# A minibinder for an Fe-S metabolism associated domain

The surface that this binder covers is mostly helical, a mix of nonpolar, polar and charged side chains. It belongs to an Fe-S metabolism associated domain-containing protein from Gemmatimonadota.

Target sequence: MAALVAYARKLEPLPERYRDVGDDGYAVPECQTPVRLFSETSDGRLHFYADINVRQSPTVAAFLSIVFGAVNDEPPATTLAIPGDFVRTVMQSVGLGTREVGLEAIVARLQRHAREAMRAAPPAP

Starting binder, with 75 residues and three helices: SREVLYRLYSKMARNAFERLVRDGDREITDEDRFRFRELFNRFRRKAERRDDTDEIEEAFLKALIFFFSLLSGEV

In silico complex, binder last:
């Protein structure tokens, strides 16, 4: 079994509460395959979920598995710390540049969720 | 801030490392695991020393690029 597929399978499954939600505001149309993103805030920490077919998009699923593992259950500032050129640098270096636009859009949406979550939080003293 | 960036990079690199070690028996050599560990340790040392942010990012990216090169070469 390819390591990429095995790693992609570690992506957290989409919770049932999001299964029947429509695409409005959740879809990432820049992706070549269907992707939807969801976020939740609890105790000032974000948790992201993705609706994605891991068999059709193992690279995206592997990328999200790594990123979600680093930013989930962290304050929004952790998500905002992702460098703007992070996706380009990694994907072009490994010959996966065709995924760059979709993955950049995913990261931008995660960061939008983080900014929205910060506006809902009390200001630091 | 540097602490937030270091924490983010450390979590990403550790996640990649743990997955490589756990699932690497099938397609990942011991040499590739040791090379990834060396890259991860260089990143960790630069972050602990409070090196320039660009140098910390470069070390992190080298480790992550190597990890993804192993994964993408598997298909």
């Amino acid at each position: 079994m390819a390591a990429l597929v095995a790693y992609a399978r570690k992506l957290e499954p989409l919770p049932e509460r999001y299964r029947d939600v429509g695409d409005d505001g959740y879809a990432v149309p820049e992706c070549q395959t269907p992707v939807r993103l969801f976020s939740e805030t609890s105790d000032g920490r974000l948790h992201f979920y993705a609706d994605i077919n891991v068999r059709q998009s193992p690279t995206v699923a592997a990328f999200l598995s790594i990123v979600f593992g680093a930013v989930n259950d962290e304050p929004p500032a952790t998500t905002l710390a992702i460098p703007g050129d992070f996706v380009r640098t990694v994907m072009q270096s490994v010959g996966l540049g065709t995924r760059e636009v979709g993955l950049e859009a995913i990261v931008a949406r995660l960061q939008r969720h983080a900014r929205e979550a910060m506006r809902a939080a009390p200001p630091a003293p | 801030s540097r602490e937030v960036l270091y924490r983010l990079y450390s979590k990403m690199a550790r996640n990649a490392f743990e997955r490589l070690v756990r699932d690497g028996d099938r397609e990942i050599t011991d040499e590739d695991r040791f090379r990834f560990r060396e890259l991860f340790n260089r990143f960790r040392r630069k972050a602990e020393r409070r090196d320039d942010t660009d140098e910390i990012e470069e070390a992190f990216l080298k480790a992550l690029i190597f990890f993804f090169s192993l994964l993408s070469g598997e298909v």

All structures and effects described here come from computational prediction, and none is measured. Each mutant is made from, and compared with, the working design, meaning the best so far. Substitutions are always in the binder, and target residues are identified as such.

## The binder's first helix, adjoining loop and third helix

The starting design has no reliable placement on the target, so its contacts are unknown. By your best estimate, does M12V in helix 1, with F67M in helix 3, strengthen, weaken or preserve binding?

Result: Weakens, by this prediction. The mutant cannot be placed reliably either, so contacts offer no explanation.

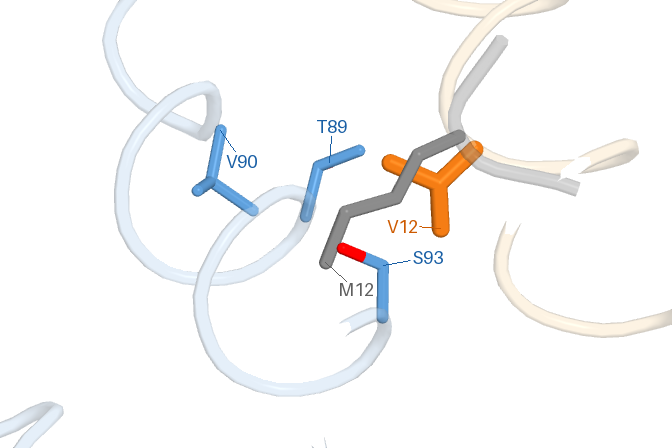
M12V is overlaid near target T89, V90 and S93, with the old side chain gray, the new one orange and target residues blue. Throughout, dashed lines are the polar contacts of just the one model drawn; the discussion ignores those that don't recur across predictions.

Do E57D and F68Y, both in helix 3, push affinity up or down?

Result: Down, as modelled. One acid shortens and one ring gains a hydroxyl, but the binding mode remains too uncertain to interpret.

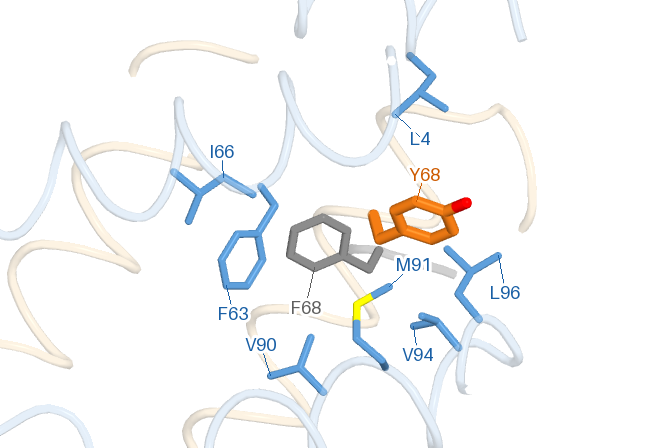
F68Y is shown with target residues including F63, I66 and V94.

Does pairing M12G in helix 1 with I65Q in helix 3 help or harm binding?

Result: Harms, the prediction says, again without a trustworthy pose. Both substitutions remove nonpolar surface, and glycine may also loosen the helix.

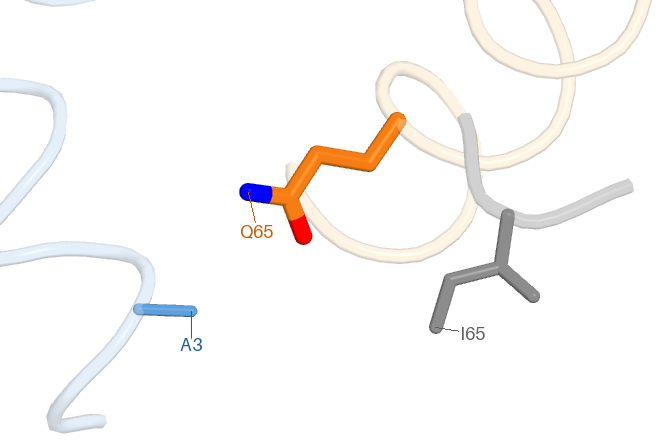
I65Q is overlaid near target A3.

If we introduce D25I in the loop after helix 1 and L61Q in helix 3, should we expect improvement?

Result: Yes, improvement is expected, and this becomes the working design. The binder now has a defined pose, with I25 against target A3 and Y7, and Q61 against target T89. Isoleucine plausibly suits those largely nonpolar neighbours better than aspartate does, though neither substitution is tested alone.

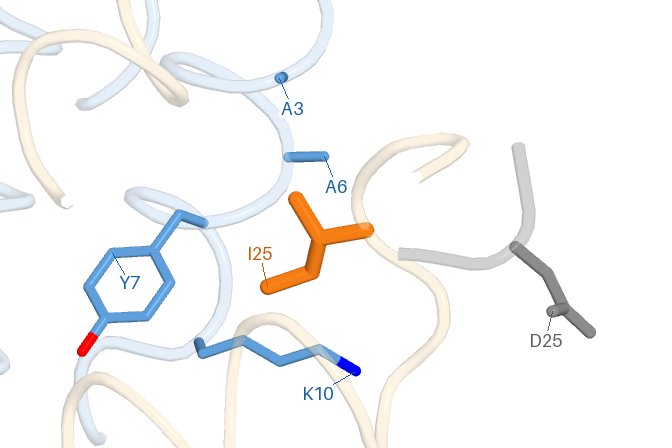
D25I is overlaid near target A3, A6, Y7 and K10.

## Around target I66, F86 and V90

In helix 3, L64 touches target F86, while F68 lies against target I66, V90, M91 and V94. Do L64F and F68R strengthen, weaken or preserve binding?

Result: They weaken it greatly, by this prediction, and the pose becomes unreliable. Placing a charge among nonpolar residues is probably costly, and the ring at 64 may add crowding.

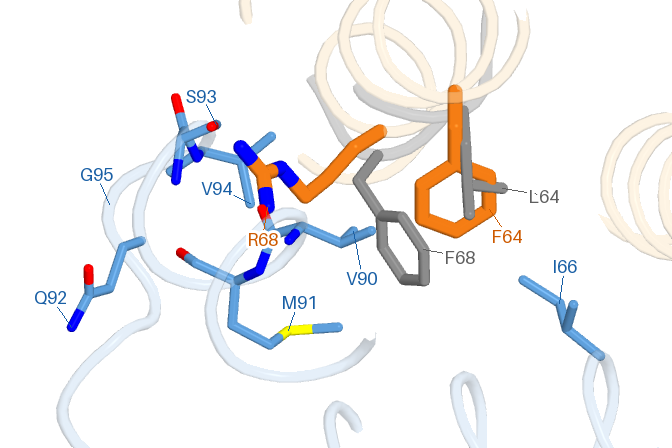
F68R and L64F are overlaid near target I66, V90, M91 and V94.

Nearby, L71 touches target A3, L4 and Y7, and shares a backbone hydrogen bond with that L4. Does L71F, with F68T in the patch just described, push affinity up or down?

Result: Far down, as modelled, with no dependable pose. Threonine may be too small and polar to replace the ring, while F71 may fit poorly.

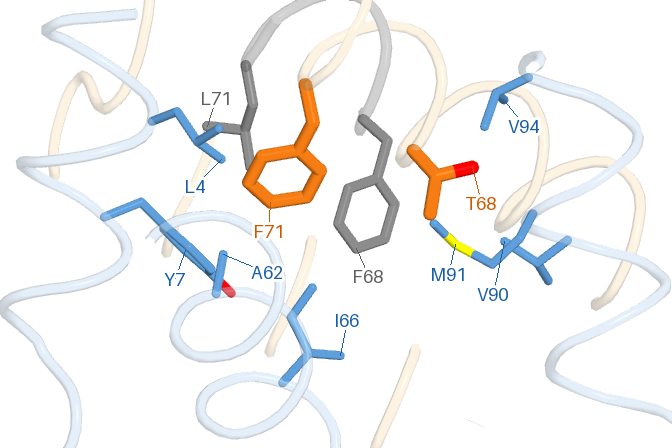
L71F and F68T appear with target residues including L4, Y7, I66 and V94.

Q61 touches only target T89. Does Q61Y help or harm binding?

Result: Helps, the prediction says, and Y61 joins the working design. It reaches target F86, T89 and V90, although binder F68 loses target M91. This lone substitution earns the credit, probably because a broad ring covers more nonpolar surface.

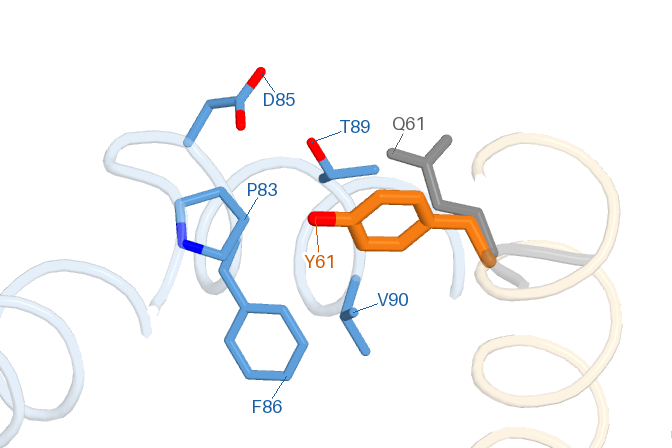
Q61Y is shown with target P83, D85, F86, T89 and V90.

In helix 1, M12 contacts target I66, V67, A70 and F86, while N15 touches target I66 and hydrogen-bonds to target Y7. Should we expect M12F with N15D to improve the binder?

Result: No, expect a large decline. The binder can no longer be placed with confidence. A rigid ring may not fit where methionine bends, and aspartate brings charge beside a nonpolar residue.

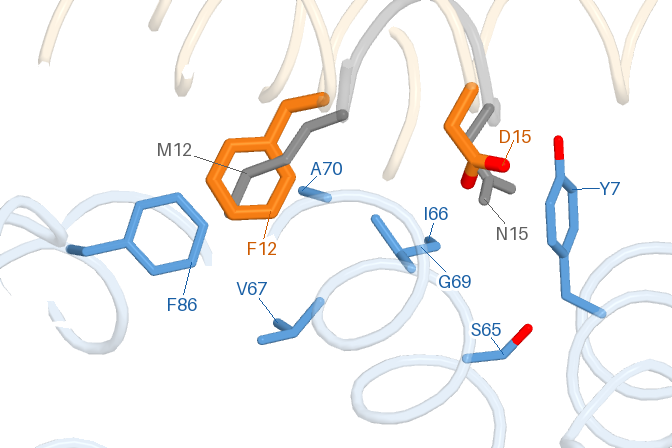
M12F and N15D appear with target residues including Y7, I66, A70 and F86.

Y61 covers target F86, T89 and V90, whereas the binder's E74, late in helix 3, has no lasting contact. Does Y61L with E74A strengthen, weaken or preserve binding?

Result: Weakens, by this prediction. L61 retains only target T89, suggesting that being nonpolar is not enough without the ring's reach.

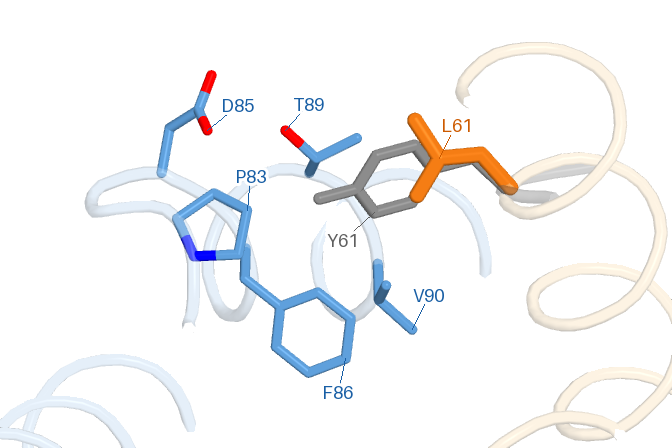
Y61L is shown with target P83, D85, F86, T89 and V90.

D30, in helix 2, has no regular partner on the target. Does D30P, combined with the same Y61L, push affinity up or down?

Result: Down, as modelled. L61 again keeps only target T89, while binder F68 trades target A62 for M91. Two declines implicate the lost tyrosine, although proline could also disturb helix 2.

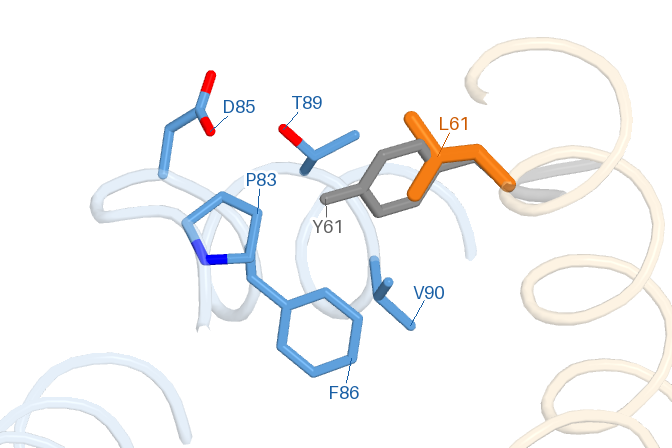
Y61L appears beside target P83, D85, F86, T89 and V90.

## Along target K10, I66 and P83

R19 in helix 1 rests against target Y7 and K10, and L64 against target F86. Does R19L with L64M help or harm binding?

Result: Helps, the prediction says, and both are kept. L19 retains the old contacts and adds target I66, to which M64 also shifts. Binder A16 meets that I66, N15 hydrogen-bonds to its backbone, and E18 forms a salt bridge with target K10. Binder E27, I28 and F68 lose target A2, A3 and A62, respectively. Removing a positive charge beside a lysine may let helix 1 settle closer, but methionine's flexibility could also contribute.

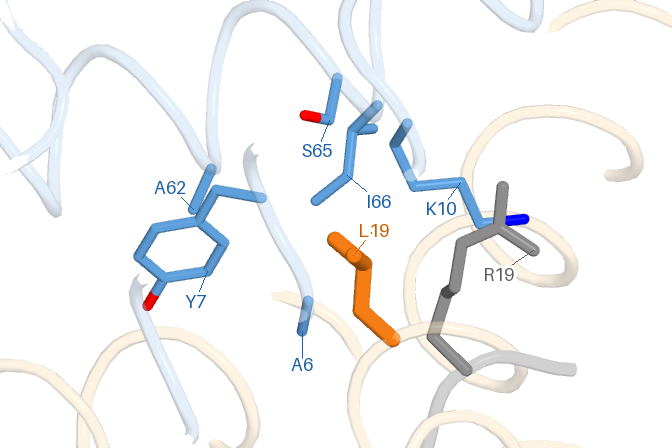
R19L is shown with target residues including Y7, K10 and I66.

Y9 in helix 1 touches target P83, and S69 in helix 3 touches target V94. If we introduce Y9L and S69A, should we expect improvement?

Result: Yes, improvement is expected, and both enter the working design. Each keeps its partner. Binder L8 gains target T78, and Y61 touches and hydrogen-bonds to target D85, while binder L5, Y61 and L71 lose target P83, V90 and Y7, respectively. Both new residues favor helices and may suit their nonpolar partners, though their effects cannot be separated.

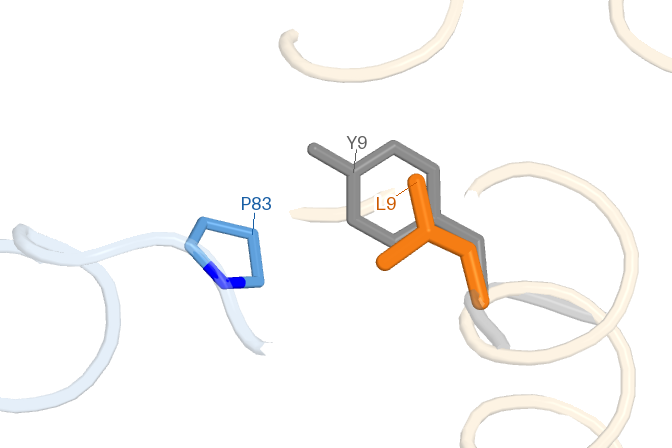
Y9L is shown beside target P83.

## The rim of the interface and beyond

Neither Y6 in helix 1 nor K62 in helix 3 consistently touches the target. Does Y6V with K62D strengthen, weaken or preserve binding?

Result: Weakens, by this prediction. Neither new residue engages the target, and binder L5 and L71 regain target P83 and Y7, so contacts do not explain the decline. Valine and aspartate may support the helices less well.

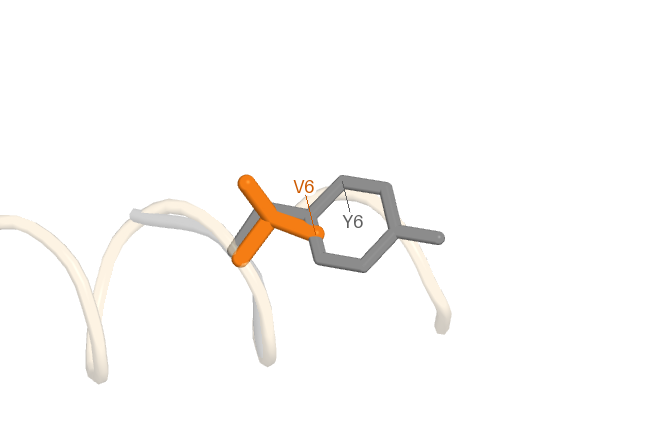
Y6V is shown with no target residue close enough to draw.

At opposite ends of helix 1, V4 touches target T78, while D23 touches target A6 and forms a salt bridge with target R9. Do V4T and D23E push affinity up or down?

Result: Down, as modelled. The same contacts persist, leaving the cause unclear. Added polarity at 4 or extra flexibility at 23 might be responsible.

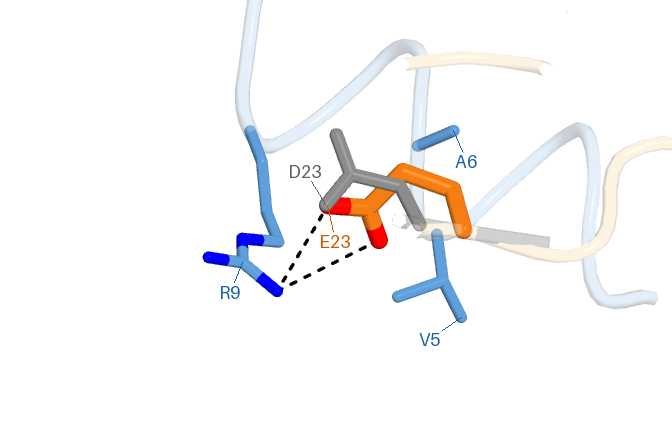
D23E is shown with target V5, A6 and R9.

N15 lies against target I66 and G69 and hydrogen-bonds to the former's backbone, while binder E57 has no stable contact. Does N15R with E57L help or harm binding?

Result: Harms, the prediction says. R15 still touches target I66 but bonds to target S65 instead, and L57 only grazes target P83. Binder V4, K11 and M12 gain target A77, E74 and A70, respectively. However, binder A16 and F67 lose target I66 and A62, and E18 loses its salt bridge. The long arginine may unseat helix 1.

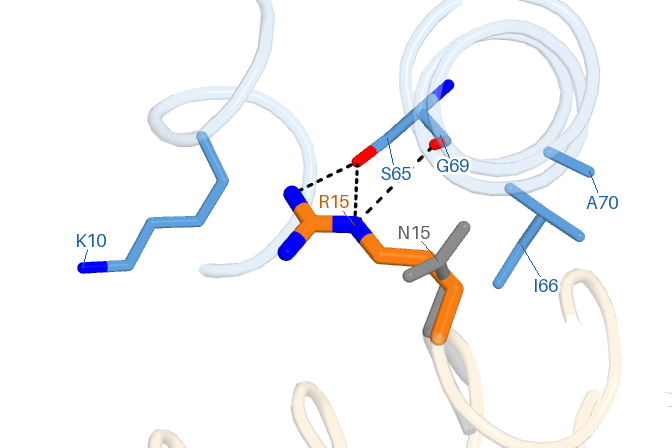
N15R is shown with target K10, S65, I66, G69 and A70.

F34 in helix 2 and D52 in the following loop lack persistent target contacts. Should we expect F34R with D52S to improve the binder?

Result: No, expect a decline. Both positions remain unengaged, while binder L71 gains target Y7 and F67 loses target A62. These shifts explain little, and the cost may lie in the binder's own fold.

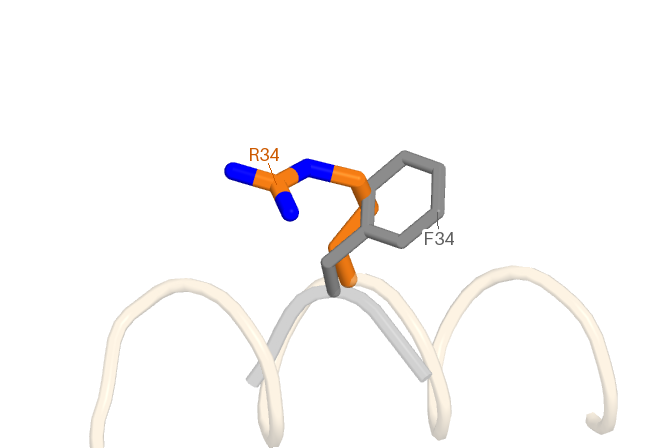
F34R appears with no target residue in drawing range.

V75, at the binder's tail, has no consistent target partner. Does V75Q strengthen, weaken or preserve binding?

Result: Roughly preserves it, by this prediction, and the working design keeps valine. Glutamine finds no steady partner either, which probably explains the tolerance.

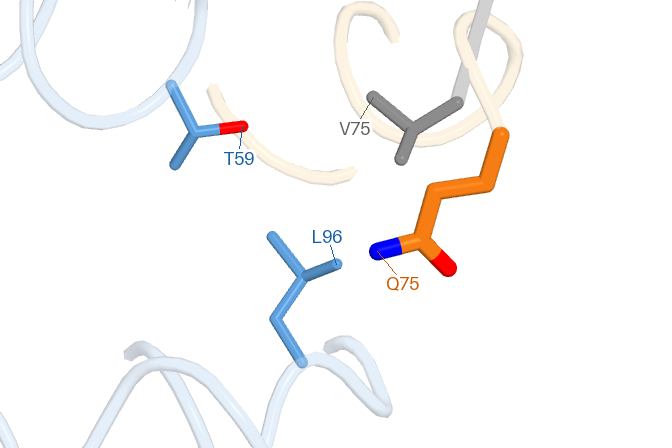
V75Q is shown with target T59 and L96.

## The whole interface

The best design carries Y9L, R19L, D25I, L61Y (by way of glutamine), L64M and S69A. Its predicted binding is far better than the starting design's, and its interface is modelled with confidence.

Final sequence: SREVLYRLLSKMARNAFELLVRDGIREITDEDRFRFRELFNRFRRKAERRDDTDEIEEAFYKAMIFFFALLSGEV

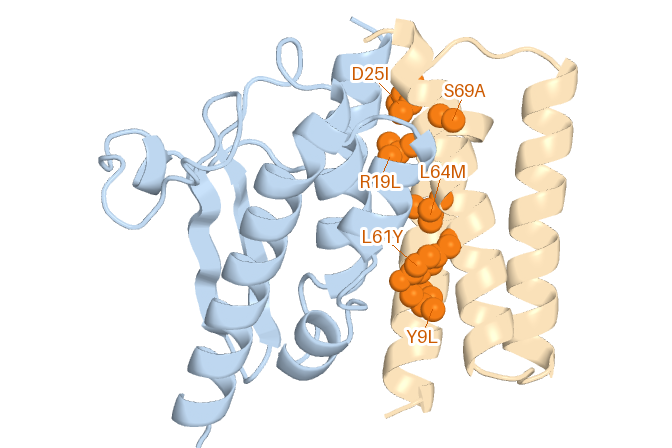
The final complex shows the target in pale blue, the binder in pale orange and side chains changed from the start as orange spheres.

The predictions favor a nonpolar face built from binder helices 1 and 3. Flexible methionines at 12 and 64 meet target I66 and F86, supported by binder F60 and F67. Binder F68 spans a patch including target F63, I66, V90 and V94, with binder I65 and A69 alongside. Position 61 favors tyrosine, which covers target F86 and T89 and hydrogen-bonds to target D85. Aliphatic residues at 9, 19 and 25 appear to suit the edges, although each is tested only as part of a pair.

Polar contacts complete the modelled interface. The compact, neutral N15 bonds to the target's backbone, binder R7 and K11 pair with target E74, and binder E18 and D23 pair with target K10 and R9.

Judging from paired substitutions, the predictions discourage charged or small polar residues at 68, leucine at 61, a ring at 12 and charge at 15. They also favor caution away from the interface, where substitutions can lower predicted binding without any steady contact with the target.